Student: The target is a dinitrogenase iron-molybdenum cofactor biosynthesis domain-containing protein from the Bacteroidota/Chlorobiota group.

Target sequence: MKIAITATGNSLNSKVDSRFGRCSYFAVYDMDENQTKFIKNPNKEAAEGAGPAAVQLIAKQGVTQIISGEFGGKAKSILEDLNIQMIMLNGPEKSIQEVLDLMAINK

Starting nanobody: EVQLVESGGGLVQPGGSLTLSCAASGSTFSDLRFAWYRQAPGKKRELVAGIFEDSSAAYMDSVKGRFTISRDNAKNSVYLQMNSLRAEDTAVYYCAAVDLAGGISVYWGQGTLVTVSS

Where does the nanobody sit?

Tutor: Across an exposed strand and the neighboring C-terminal helix. All structures and binding effects here are computed, with no experimental measurements behind them. Numbering is sequential along each chain.

Binder Ala57, Tyr59 and Asp61 form backbone hydrogen bonds with target strand residues Asn90, Met88 and Met86. Binder Phe52, in CDR2, lies against the helix, while CDR3 and framework residues surround target Ile105.

Student: Round 1 applies the binder mutations Ala58Leu and Val98Leu. What happens?

Tutor: They are predicted to strengthen binding, making this the incumbent, the best design so far and the base for further mutations. In CDR2, Ala58 touches only target Leu89, whereas leucine also reaches Ile87 and Leu102. In CDR3, Leu98 keeps target Ile105 and adds Asp101. Fuller hydrophobic packing probably helps, though neither mutation is tested alone.

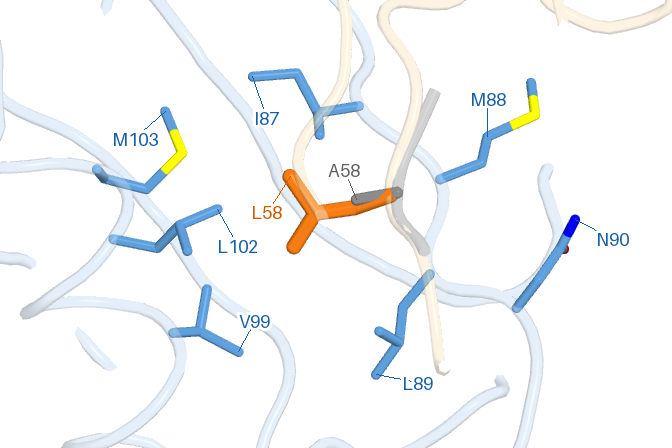
Ala58Leu near target Ile87, Leu89 and Leu102, with the old side chain gray, the new one orange and target residues blue. Only one of the repeated predictions is pictured each time, with dashes for its possible hydrogen bonds; the text counts only contacts that most of the models share.

Student: What about Ala57Thr with Leu98Val in round 2?

Tutor: Predicted affinity is about the same, so the incumbent stays. Thr57 keeps the hydrogen bond to target Asn90, which uses only backbone atoms. Val98 gives up target Asp101 but retains Ile105, suggesting that leucine's extra reach matters little.

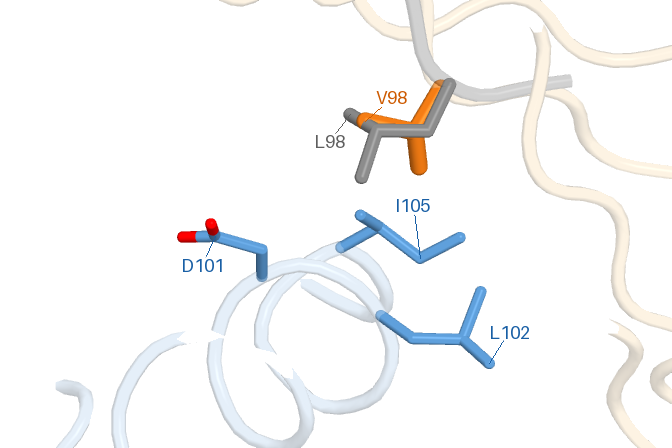
Leu98Val beside target Asp101, Leu102 and Ile105.

Student: Round 3 brings Arg33Ile and Ser56Thr.

Tutor: The modelled interface improves, and both carry forward. In CDR1, position 33 trades a salt bridge with target Asp101 for hydrophobic contact with Leu102. Thr56 rests against target loop residues Gly91 and Lys94, which serine only grazes, and binder Leu47 also gains contact with target Leu102. Covering that leucine may be worth more than a salt bridge that competes with water.

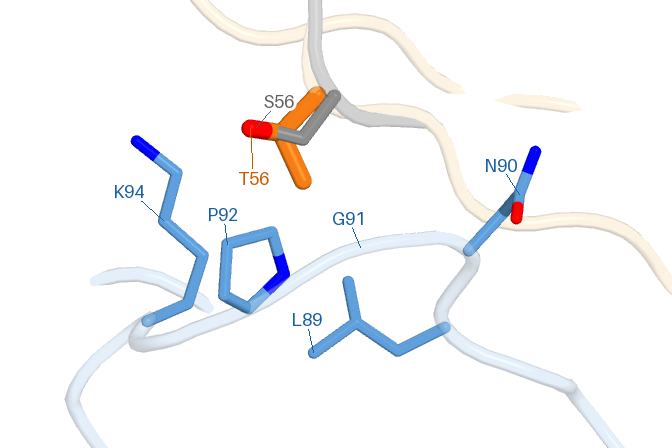
Ser56Thr beside target Gly91, Pro92 and Lys94.

Student: How do Phe52Leu and Tyr59Val fare in round 4?

Tutor: They are predicted to weaken binding greatly, and no reliable pose emerges. In the incumbent, Phe52 spans target Lys94, Glu98, Val99 and Leu102, while Tyr59 pairs with the backbone of target Met88. Leucine may cover that surface less well than a broad ring, but either mutation could be responsible.

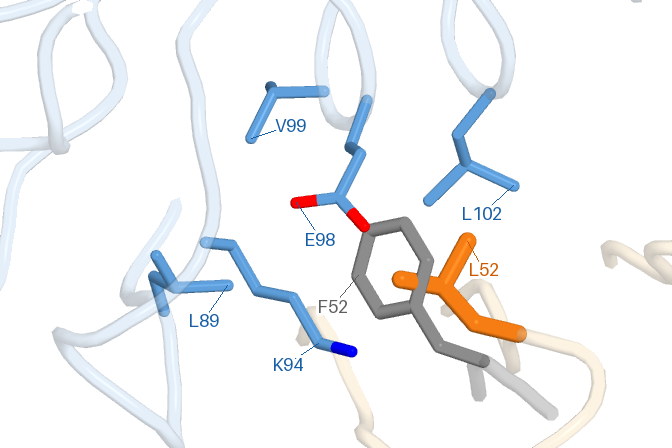
Phe52Leu among target Lys94, Glu98, Val99 and Leu102.

Student: And Gly50His with Tyr59Asn in round 5?

Tutor: That pair is computed to be strongly unfavorable, with the binder's placement uncertain. Gly50, in CDR2, just brushes target Leu102, so histidine may crowd the helix. Asparagine, less suited to strands than tyrosine, might also disturb the pairing with target Met88.

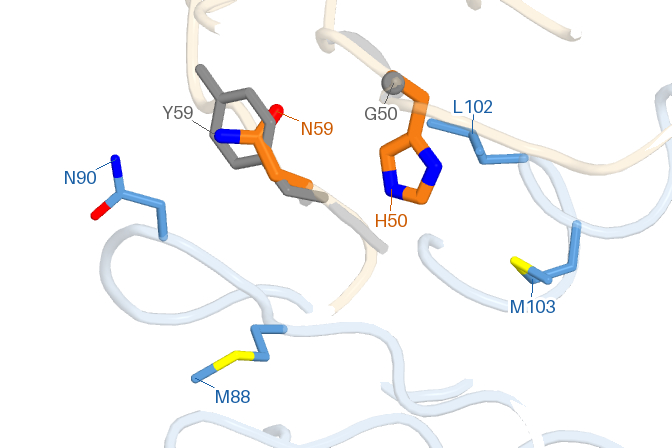
Tyr59Asn and Gly50His laid onto the earlier pose, near target Met88, Asn90 and Leu102.

Student: Round 6 tries Leu58Phe and Leu98Gly.

Tutor: Predicted affinity is much lower. Phe58 keeps leucine's partners and adds target Met103, but Gly98 loses target Asp101 and nearly all contact with Ile105. Binder Arg45 and Trp108 also lose contacts with target Asn106. Stripping the side chain from position 98 may loosen this end of the interface, and the ring at 58 could be too bulky.

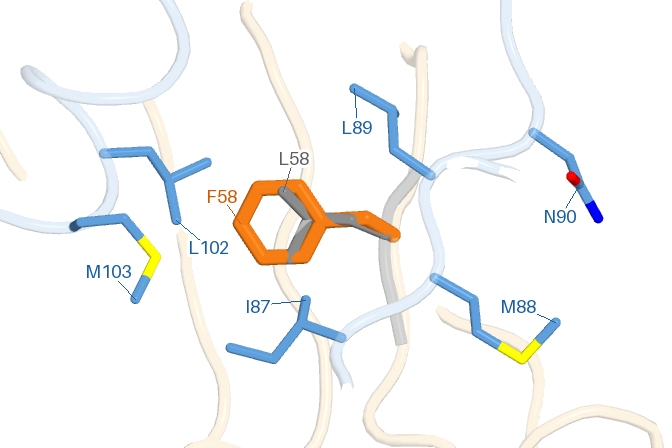
Leu58Phe among target Ile87, Leu89, Leu102 and Met103.

Student: What comes of Phe52Pro, Thr56Ile and Tyr59Ile in round 7?

Tutor: They are predicted to diminish binding sharply, leaving no dependable pose. Proline removes the aromatic ring lying against the target helix and constrains the CDR2 backbone. That is a plausible cause, but the isoleucines, at positions that faced target Gly91 and Met88, may contribute.

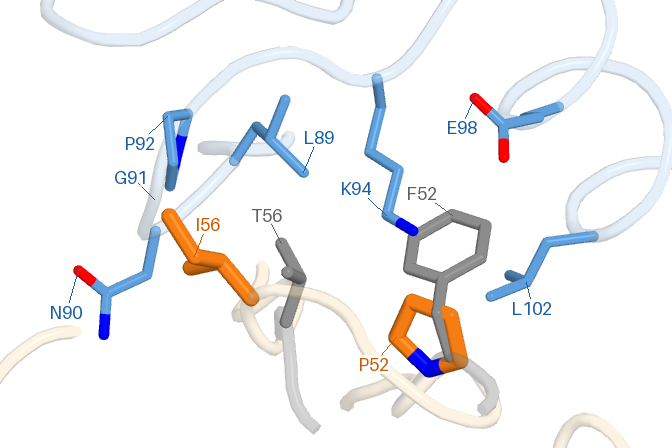
Phe52Pro and Thr56Ile laid onto the earlier pose, near target Gly91, Lys94, Glu98 and Leu102.

Student: Round 8 pairs Phe52Asp with Thr56His.

Tutor: The modelled interface deteriorates severely, and the new contacts cannot be trusted. In the incumbent's pose, aspartate would put a negative charge near target Glu98 and give up hydrophobic contact with Leu102. Histidine's effect beside the target loop cannot be separated from that.

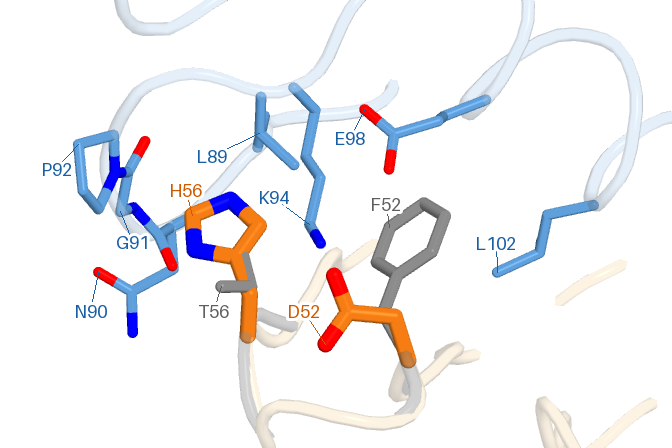
Phe52Asp and Thr56His laid onto the earlier pose, near target Lys94, Glu98 and Leu102.

Student: What do Gly50Ser and Leu98Ile do in round 9?

Tutor: They are predicted to weaken binding greatly, with no convincing placement. Isoleucine preserves the hydrophobic character facing target Ile105, so suspicion falls on position 50, where even serine may not fit. Isoleucine's different branching remains a possible cause too.

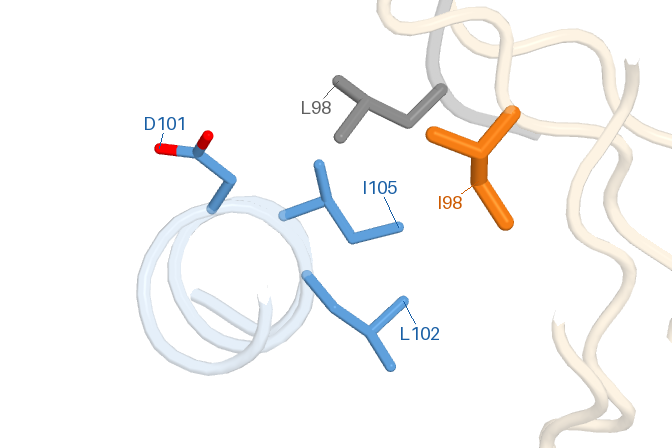
Leu98Ile beside target Asp101, Leu102 and Ile105.

Student: Round 10 combines Gly50Leu, Phe52Arg and Thr56Arg.

Tutor: This set is computed to be highly unfavorable, and the pose is unresolved. The arginines replace residues that touch target Lys94, so charge repulsion is possible. Added bulk at 50 and loss of the ring over target Leu102 could compound it.

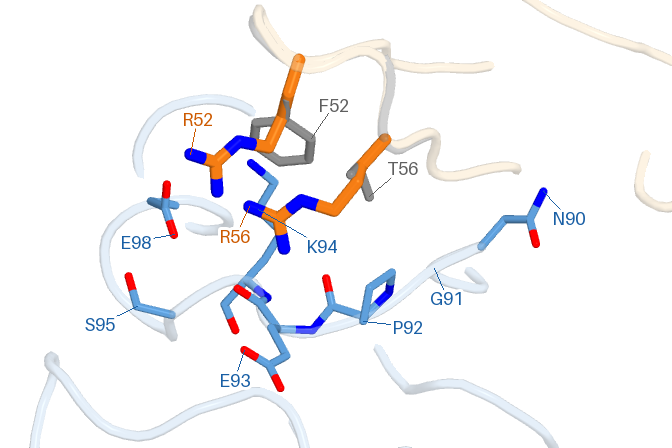
Phe52Arg and Thr56Arg laid onto the earlier pose, near target Glu93, Lys94 and Glu98.

Student: How about Thr56Gly, Leu58Val and Val106Ala in round 11?

Tutor: Together they are predicted to boost binding, and this becomes the incumbent. Val58 still meets target Ile87, Leu89 and Leu102, and the binder's Ala106, in CDR3, still meets target Ile105. Gly56 largely lets go of the target loop. Binder Ile33 gains target Asp101, while some framework contacts disappear. The contacts don't readily explain the gain, though smaller residues might relieve strain.

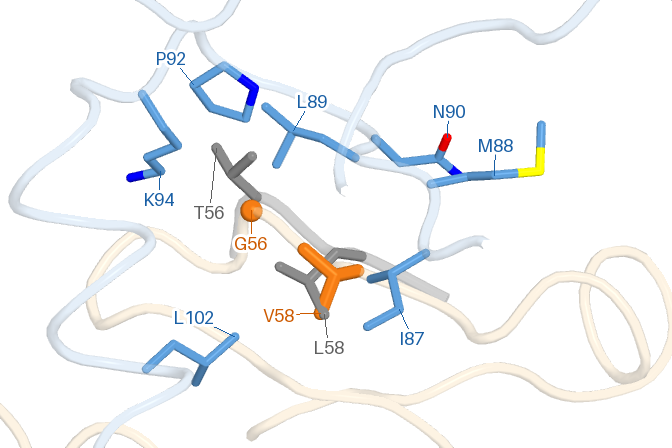
Leu58Val and Thr56Gly near target Ile87, Leu89, Lys94 and Leu102.

Student: Round 12 introduces Ala57Ser and Leu100Lys.

Tutor: Predicted binding is essentially unchanged, and neither is kept. Ser57 preserves the backbone bond to target Asn90. In CDR3, Lys100 touches target Asp101 as leucine does and adds a salt bridge, whose benefit may be offset by the cost of shedding water.

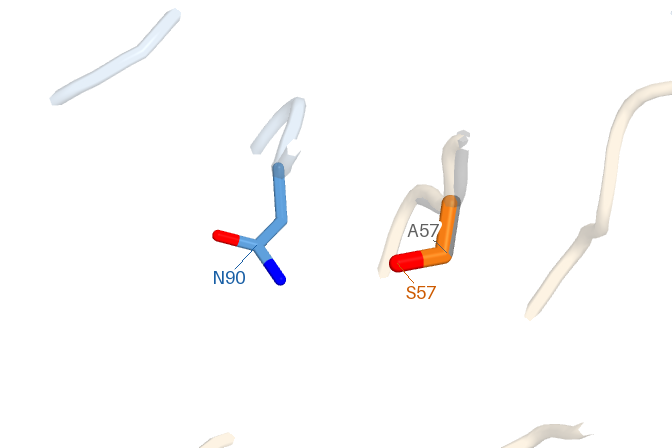
Ala57Ser beside target Asn90.

Student: And Gly56Ser, Ala57Thr and Leu98Val in round 13?

Tutor: Predicted affinity is lower. Ser56 settles against target Gly91 and Pro92, while Thr57 and Val98 keep their partners, target Asn90 and Ile105. Contacts elsewhere shift both ways. The mutations at 57 and 98 are neutral together in round 2, which points toward a preference for glycine at 56, although the background differs.

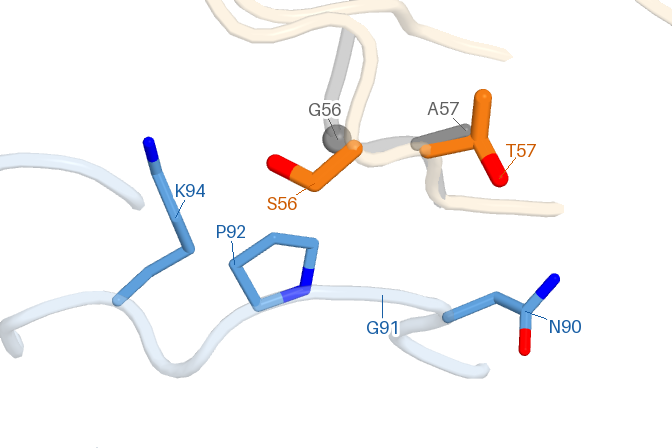
Gly56Ser and Ala57Thr beside target Asn90, Gly91 and Pro92.

Student: Round 14 has Ala57Trp, Val58Met and Leu98Val.

Tutor: The combination is computed to be roughly neutral, so the incumbent stands. Trp57 keeps the backbone bond to target Asn90 and also leans against that residue. Met58 covers the same hydrophobic patch as valine, and Val98 retains target Ile105. Framework hydrogen bonds are both gained and lost, perhaps cancelling out.

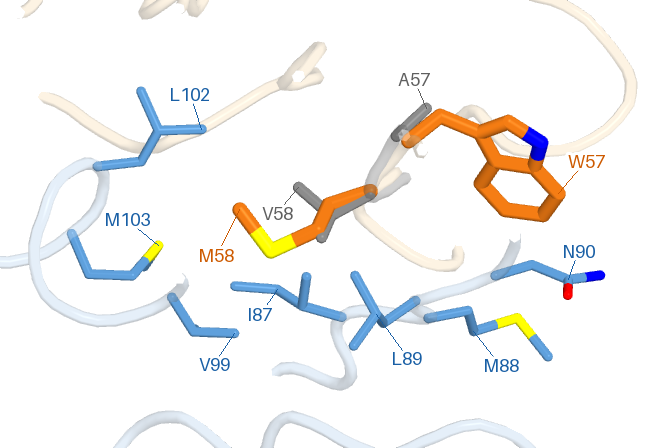
Val58Met and Ala57Trp near target Ile87, Leu89, Asn90 and Leu102.

Student: What follows from Gly50Asp and Val58Tyr in round 15?

Tutor: They are predicted to diminish binding drastically, and no credible pose remains. Aspartate could bury a charge near target Leu102, while tyrosine may overfill valine's place against target Ile87, Leu89 and Leu102.

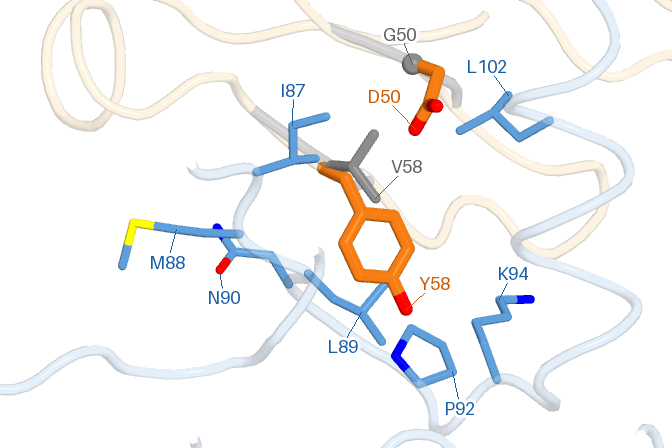
Val58Tyr and Gly50Asp laid onto the earlier pose, near target Ile87, Leu89 and Leu102.

Student: Round 16 tests Phe52Arg, Gly56Ala and Leu98Ile.

Tutor: Predicted affinity is far lower, and the binder adopts a different pose. Arg52 leaves phenylalanine's site for target Ile105, Asn106 and the backbone of Lys107. Ala56 has no lasting contact, and position 98 moves from target Ile105 to Leu102. This fits the idea that Phe52 helps fix the binder's orientation.

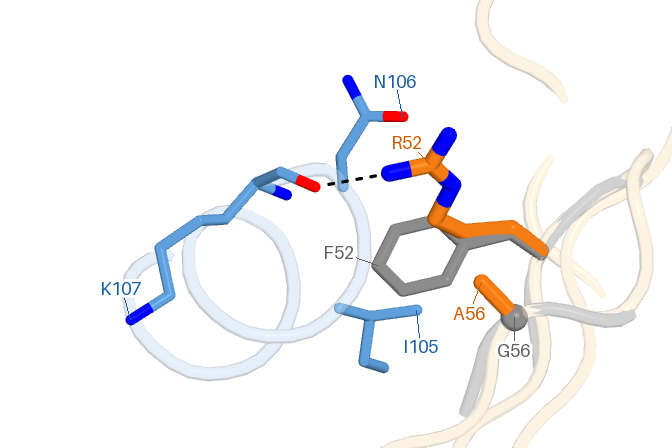
Phe52Arg and Gly56Ala, with the old binder laid onto the new pose, and target Ile105, Asn106 and Lys107.

Student: And Asp54Leu with Ala96Ile in round 17?

Tutor: The modelled interface deteriorates greatly. In CDR2, Asp54's salt bridge to target Lys94 disappears, and leucine finds no steady partner. In CDR3, Ile96 presses on target Ile105, which alanine only skims. The lost charge pair is a likely cause, though crowding at 96 is also possible.

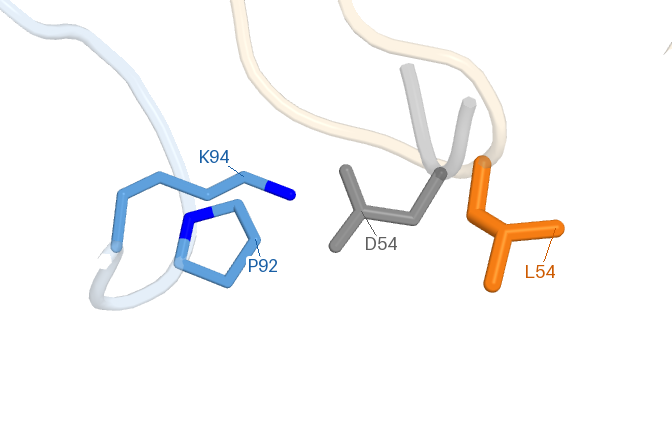
Asp54Leu near target Pro92 and Lys94.

Student: Which design comes out best overall?

Tutor: The round 11 design, with a confidently modelled interface and much higher predicted affinity than the start. It differs from the start by Arg33Ile, Ser56Gly, Ala58Val, Val98Leu and Val106Ala.

Its sequence: EVQLVESGGGLVQPGGSLTLSCAASGSTFSDLIFAWYRQAPGKKRELVAGIFEDSGAVYMDSVKGRFTISRDNAKNSVYLQMNSLRAEDTAVYYCAALDLAGGISAYWGQGTLVTVSS

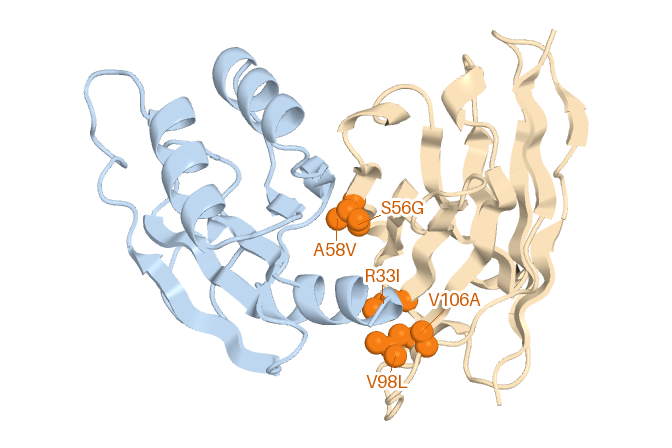
The whole final complex, with the target pale blue, the binder pale orange and side chains that differ from the start as orange spheres.

Student: So what does this target want from a binder?

Tutor: The predictions favor backbone pairing along its strand, through binder positions 57, 59 and 61, alongside hydrophobic cover for target Ile87, Leu89, Leu102 and Ile105. On the binder, that means phenylalanine at 52, isoleucine at 33, valine, leucine or methionine at 58, and leucine or valine at 98. They also favor Gly50, Tyr59 and probably Gly56, with Asp54 facing target Lys94. Position 57 tolerates small and large side chains alike.

The predictions argue against adding a side chain at 50, replacing the rings at 52 or 59, putting an aromatic at 58 or glycine at 98, and removing the charge at 54. Because every round combines mutations, each of these single-position preferences remains an inference.